Q: A tryptophan on a helix of the target, dTDP-4-dehydrorhamnose reductase from Gammaproteobacteria, lies against the tail of an 82-residue minibinder.

The target is: MTKRILLTGANGQLGSEIRQRVAQMTAAYNLEPTDQATLDICDLAQVEAAVAAFKPDVIVNAAAYTAVDKAESERDIAFAVNAKGPENLALAASQAGIRLIHISTDYVFNGDNCKPWQPDDPVGPINVYGESKLAGEQSVLKALPDALIIRTAWVYSRHGQNFVKTMIRLMNERDSLGIIADQVGTPTHAGRLAEIVLSAVDQPTLSGIYHWTDAGVASWYDFAQAIYEAGSKVGLITSACQLKPISTQDYPTPATRPCYSVMDCSRSREDLGHARHWREQLQLMIAELDYENNGANA

The starting binder is: MSKEEAIKRIEEIMKNLPSSQELFYQLLYAVKVKISKENIPEEKIEKVVKLLEEIAEKQDLTPDDEDIIFDFLGGKGPVIPP

Backbone model:
Amino acid sequence: MTKRILLTGANGQLGSEIRQRVAQMTAAYNLEPTDQATLDICDLAQVEAAVAAFKPDVIVNAAAYTAVDKAESERDIAFAVNAKGPENLALAASQAGIRLIHISTDYVFNGDNCKPWQPDDPVGPINVYGESKLAGEQSVLKALPDALIIRTAWVYSRHGQNFVKTMIRLMNERDSLGIIADQVGTPTHAGRLAEIVLSAVDQPTLSGIYHWTDAGVASWYDFAQAIYEAGSKVGLITSACQLKPISTQDYPTPATRPCYSVMDCSRSREDLGHARHWREQLQLMIAELDYENNGANA
Amino acid sequence: MSKEEAIKRIEEIMKNLPSSQELFYQLLYAVKVKISKENIPEEKIEKVVKLLEEIAEKQDLTPDDEDIIFDFLGGKGPVIPP
């Protein structure tokens, strides 16, 4: 039976990866992609109209205000998109008797830990972005207790702007680059996350809070090292660039970032799917990016 | 240019910057912090602030611009994850 998916944030990293995969599976899925220009999730009437018109089986909310540093000075916009928007989607889903899958963040945790964060560990965001996403989680669960929330972290892909593409560009431009080494988490490839979201779509009885990242642990410095190695191997990086580990205090940012945001993903590994180690997943993404560049040379 | 004037002008750029320019936003903040905490010659401050304003007006952060900003920061201008 074809699942009808209303997708918000369809032009973002995760949204693009979901669309790409669904395009190859039209017998299984019927996807209605939306972005803020075609559906303003902060407007409940628009959300209700979209649900009434498309009649989805599930809403997948990949929409977010993701400018972590700028959120410190744009609190109202961050909360509108990250809290009010998800609340509206959950209210509409509850009224229509349909499911909501909502994407959240590791930044709900304060980072004061040495073990992977469990889904039921105490939350305590330390920046405005995290506060707004947590408010969204709470509003979703209040309006729709059976919602499925997937917290993820360090998302990258071949789409848009992200750490991987920025590192490749800068590594080709500079002789050396300092990378934060005292903030620890796990990278997440948006393409694999898209597959995990679709696995959740296919299992309508799953609810509650899940964590998903690729497997393993990295500092940003470790991630940059792996990007340099993989990018050099395929020829995307052609310059010698010395990577230097630096501390958080060496590069001040408007938003405070947690020092340890590694999440325990055991529940999602059991229910939703297996993960590659983040190094292996990165190599696959770099190969995809290299193929895209060579295929574009026509 | 005094450090107080420079900080004010950098904050004005940050206020008006599109959220899609995350690297430039981080660089603006890092320059502001350096100016506020260090004794930097006023002519060097004026040059970097005028460059930052030109970048913001053109909405185009070129590799040459990045080099000048990173050098002002002492080569410690890493890209911070979103």

How does it sit?

A: Its helix 2 lies across target D69, K70 and the Y251–P254 loop. Helix 4 faces target R169–R174, and the tail reaches that tryptophan, W220. Every structure and binding verdict here is computed, not measured.

Q: Would L17I, D67N and F70I together likely compromise the binder's hold?

A: Unlikely; it is predicted to tighten, making this the best design so far. In helix 4, N67 trades a salt bridge with target R174 for a hydrogen bond, and I70 covers target L170 and R174 as phenylalanine does. Loop residue I17 keeps its backbone bond to target K70. Binder S19 and E22 gain contacts around target Y65–V68, but no single swap can take the credit.

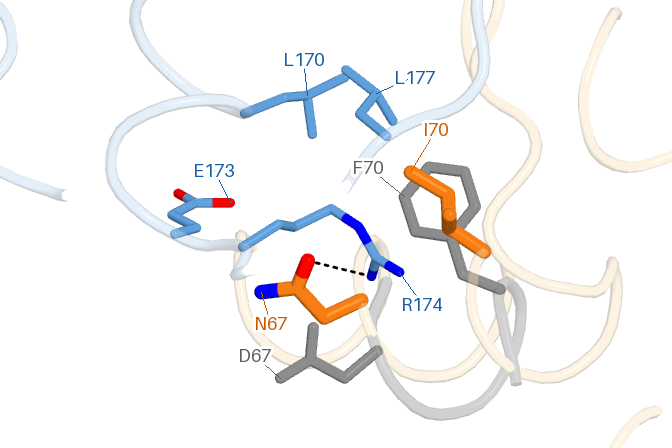
F70I and D67N near target L170, E173 and R174, with old side chains gray, new ones orange and target residues blue. In every panel, a dashed line is a polar contact in that particular model; the text counts only contacts that most of the models share.

Q: How do L23N, Y25W and E66K look for binding?

A: Very poor; predicted binding deteriorates sharply, and the mutant has no reliable placement. In helix 2, L23 only grazes the target, but Y25 rests against target D69, K70 and P254 and hydrogen-bonds to S73. Helix 4's E66 pairs with target R169. Tryptophan may be too bulky, or lysine may repel that arginine.

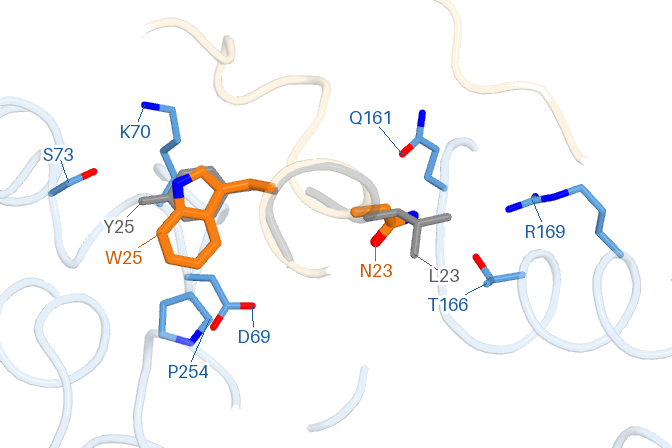
Y25W and L23N, overlaid on the earlier pose, near target D69, K70, S73 and R169.

Q: Choose one label for Y29L: beneficial, detrimental or neutral.

A: Strongly detrimental, by prediction. Leucine at this helix 2 position still touches target P252, T253 and P254, though binder Q26 loses its packing against target Y251. Aromatic rings stack well on prolines, so tyrosine's flat face probably offers a fit that leucine cannot.

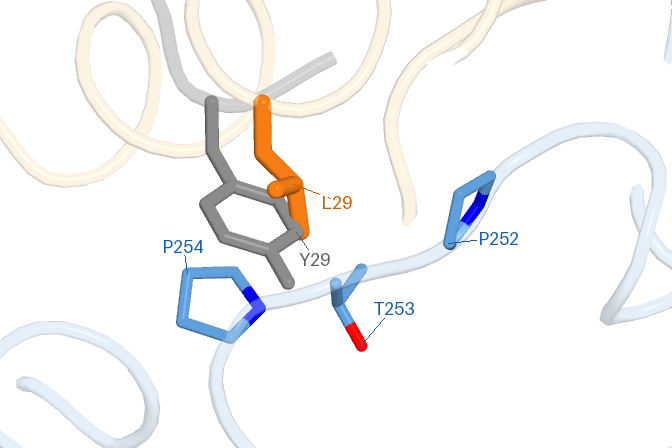
Y29L against target P252, T253 and P254.

Q: Is my colleague right that P81S binds more poorly than the best design so far?

A: No, it is predicted to bind more strongly, and it is carried forward. The tail's proline makes only glancing contact by now. Serine hydrogen-bonds to target Y107 and R257 and sits against W220, while binder P82 settles onto target V68 and Y129. A small hydroxyl seems to suit these polar partners.

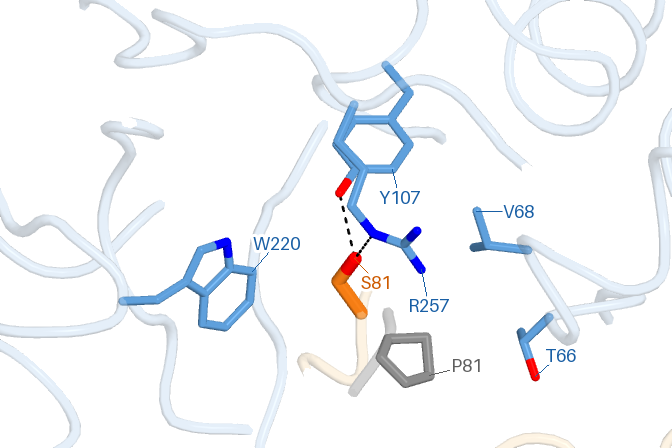
P81S among target Y107, W220 and R257.

Q: Would G77V with I80P likely weaken the hold?

A: Yes, the model has it weakening. Both lie in the tail. V77 keeps the backbone bond to target G178 and adds contact with M167, L170 and L177, while P80 rests on target F163 and W220, which isoleucine only brushes. Yet binder Q26 and V79 lose contacts. Stiffening the tail may cost more than the new packing repays.

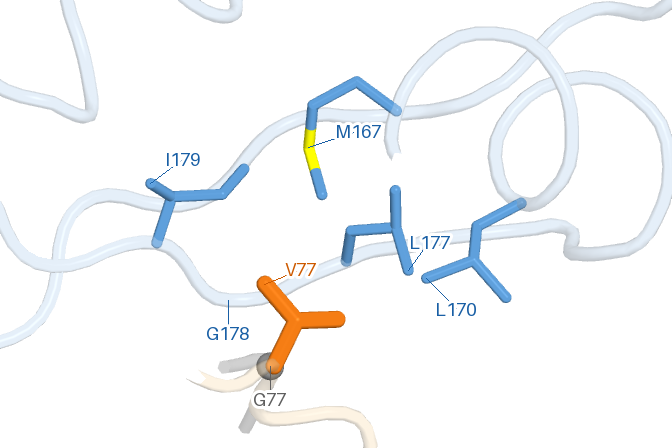
G77V beside target M167, L170, L177 and G178.

Q: What about Q26S?

A: Poor; modelled binding declines. From helix 2, glutamine hydrogen-bonds to both target D69 and Y251 and lies against Y251 and T253. Serine bonds only to Y251, and binder E22 loses its bonds to the target backbone. Glutamine's length apparently ties the two sides of the site together.

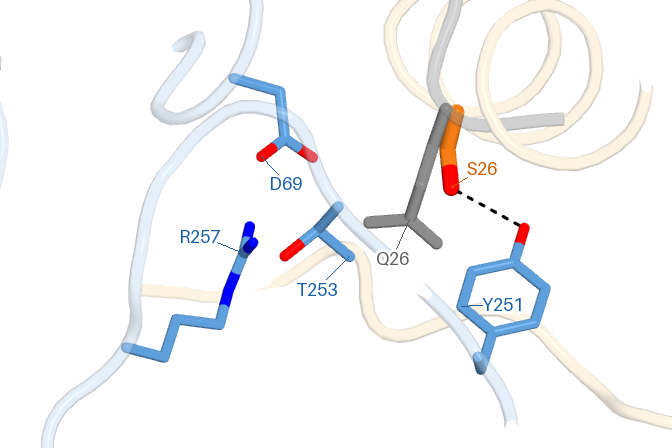
Q26S near target D69, Y251 and T253.

Q: Which label fits E22A, Y25S and I80V together?

A: Severely detrimental, as computed. In helix 2, E22 bonds to the backbone of target V68 and D69, and Y25 spans target K70 and P254. Neither replacement keeps a lasting contact. The tail's V80 touches target W220, but binder S81 loses target Y107. Stripping helix 2 is the likeliest cause, though the swaps are not separated.

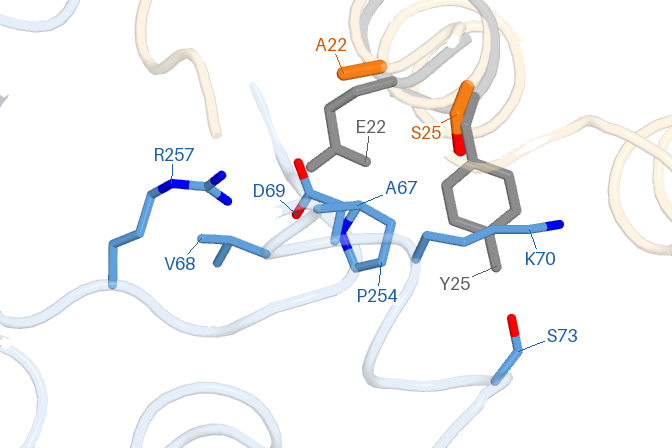
E22A and Y25S near target V68, D69, K70, S73 and P254.

Q: My colleague expects M14I to bind more poorly. Do you agree?

A: Yes, the prediction sides with your colleague. Either residue at this helix 1 position reaches target K70 through its backbone, so direct contacts explain little. Binder Y25 loses its bond to target S73, suggesting that the branched side chain shifts the binder's own packing.

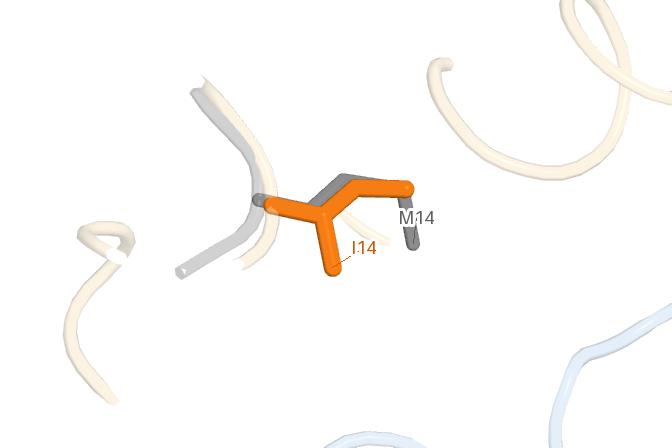
M14I, with no target residue close enough to draw.

Q: Would K76T with P82Y likely loosen the hold?

A: Yes, it is expected to loosen. In the tail, T76 stays on target I246 but exchanges D250 for Y251. Proline at the tip nestles against target V68 and Y129, whereas tyrosine only skims T66, W154 and V155. Binder V79 and S81 both lose target R257, so either swap may be unseating the tail.

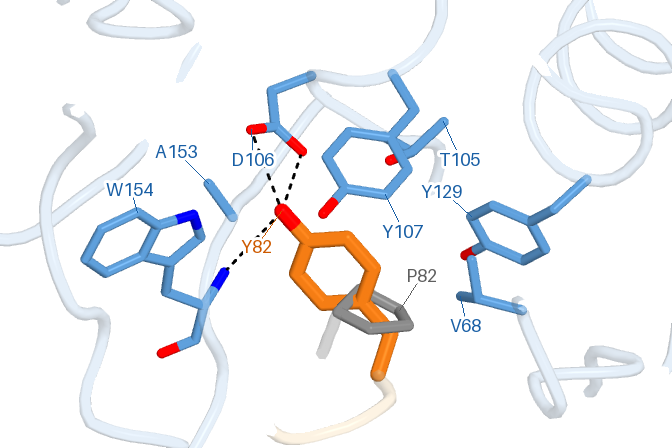
P82Y near target V68, Y107, Y129 and W154.

Q: How do Y25R and L27F look?

A: Very poor, with a steep predicted drop. Both sit in helix 2, where position 27 hardly reaches target Y251 either way. R25 still touches target D69 and K70, but loses S73 and P254 and brings positive charge close to K70. That makes it the likelier culprit. Binder S81 also loses its bonds to target Y107 and R257.

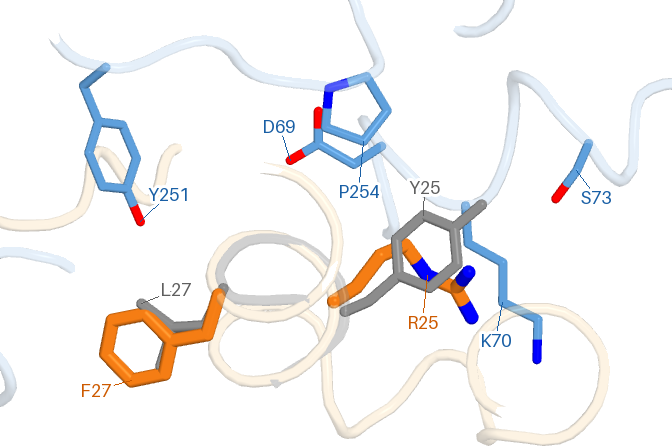
Y25R and L27F near target D69, K70, S73, Y251 and P254.

Q: Beneficial, detrimental or neutral for E22D with V79I?

A: Beneficial in the model, and this becomes the best design so far. Helix 2's D22 keeps the bonds to the backbone of target V68 and D69 and adds K70, despite the like charge of D69 nearby. The tail's I79 meets target I180, W220 and R257, as valine does. The shorter acid may fit that backbone better, or the extra carbon may fill space; either could account for the gain.

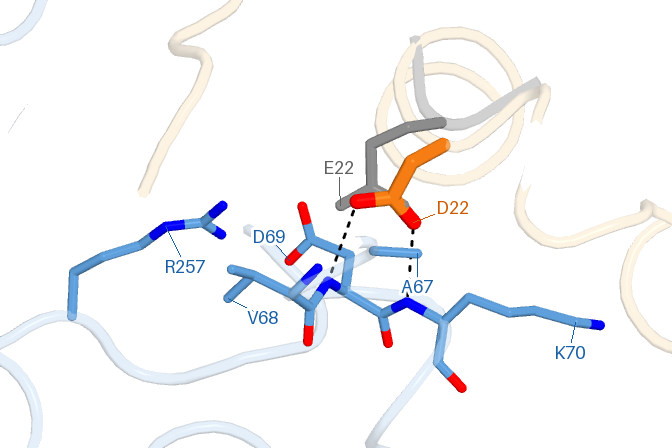
E22D beside target A67, V68, D69 and K70.

Q: Does P82M bind more poorly, as my colleague thinks?

A: No, predicted binding is comparable, so proline stays. Methionine keeps contact with target T66 but gives up Y129 and a backbone bond to V155. Those contacts at the tail's tip seem dispensable.

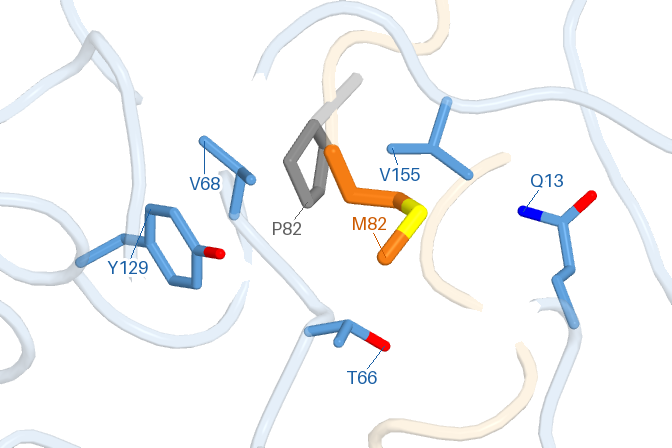
P82M near target T66, Y129 and V155.

Q: Would L23I, I70A and D71Y likely compromise the hold?

A: Yes, badly, according to the prediction. Helix 2's position 23 remains marginal. In helix 4, A70 no longer covers target L170 and R174, and Y71 forfeits aspartate's salt bridge with R174. The binder shifts, and its M14, S19 and D22 lose contacts too. Helix 4 plausibly steadies the whole pose.

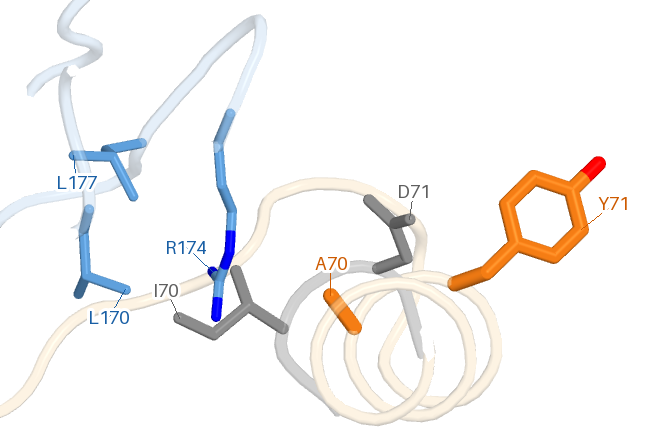
I70A and D71Y near target L170, R174 and L177.

Q: How does G77Y look for binding?

A: Very poor; computed binding falls steeply. Tyrosine keeps the tail's backbone bond to target G178 and adds contact with T166, M167, L170 and L177. However, binder P63 and E66 lose packing on that target helix, and Q26 loses its bond to target Y251. As with valine, a side chain here may wedge neighbours away or restrict a backbone that needs glycine's freedom.

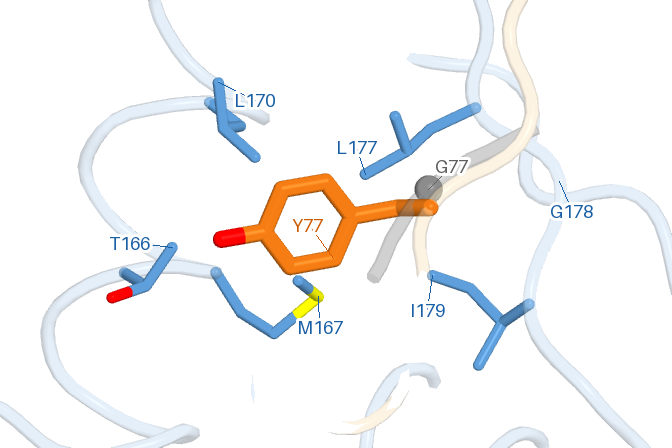
G77Y against target T166, M167, L170 and L177.

Q: What label would you give P78V with P82Q?

A: Detrimental, as modelled. In the tail, P78 rests on target L170, while valine meets Y251 instead. Q82 retains only target T66. Since methionine loses the same contacts at little predicted cost, suspicion falls on P78V, though glutamine's polarity could also matter.

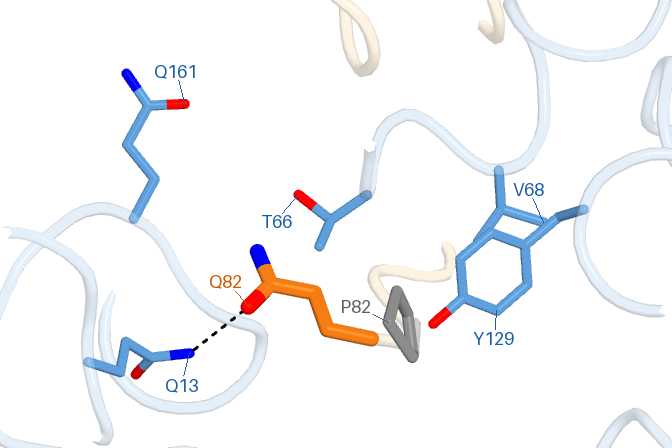
P82Q near target T66, V68 and Y129.

Q: My colleague thinks Y29H, A30Y and I80Y together bind more poorly. Is that true?

A: Yes, far more poorly by prediction. In helix 2, H29 trades packing on target P252 for a bond to its backbone, and Y30 reaches beyond target Y251 to T253. The tail's Y80 keeps target F163 and T166 but loses N162. Binder M14 and D22 lose bonds to the target, suggesting that added bulk or the smaller ring at 29 displaces the binder.

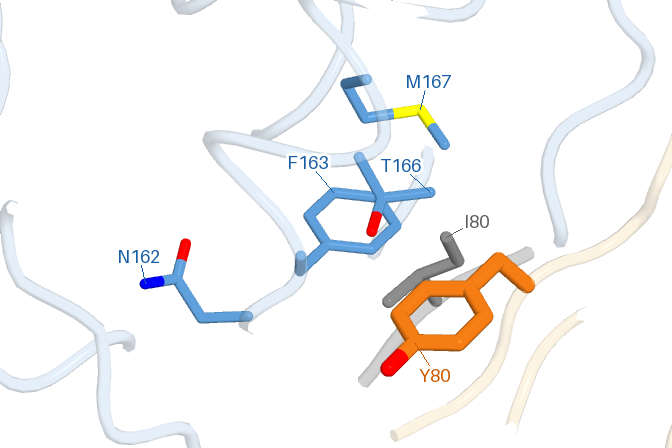
I80Y near target N162, F163 and T166, with the old binder overlaid on the new pose.

Q: Which design comes out best overall?

A: The one carrying L17I, E22D, D67N, F70I, V79I and P81S. It has a confidently modelled interface and is predicted to bind far better than the start.

Its sequence is: MSKEEAIKRIEEIMKNIPSSQDLFYQLLYAVKVKISKENIPEEKIEKVVKLLEEIAEKQDLTPDDENIIIDFLGGKGPIISP

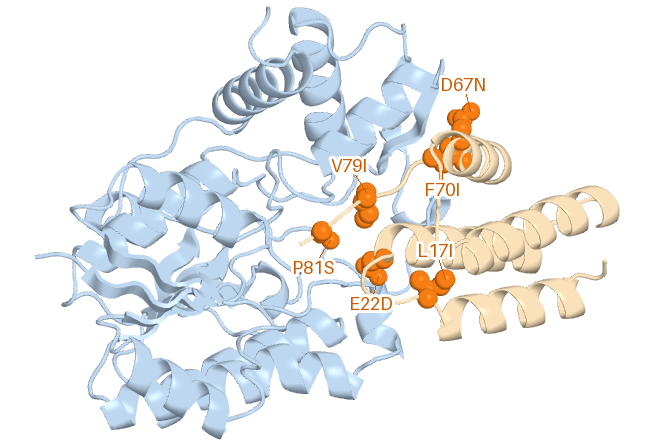
The final complex, with the target pale blue, the binder pale orange and side chains that differ from the start as orange spheres.

Q: What does this target want from a binder?

A: On binder helix 2, the predictions favor tyrosine at 29 against the target's proline-rich loop and glutamine at 26 bridging target D69 and Y251. Evidence from combined swaps also supports tyrosine at 25 and a short acid at 22 facing the target's V68–K70 backbone. On helix 4, it points to a hydrophobic residue at 70 over target L170, with acids at 66 and 71 for target R169 and R174.

In the tail, the predictions favor glycine at 77, isoleucine at 79 and a small hydroxyl at 81 beside target Y107 and W220, while 82 tolerates methionine. They disfavor bulk at 77, branching at 14, shortening 26, losing tyrosine at 25 or 29, and probably positive charge next to target K70 or R169.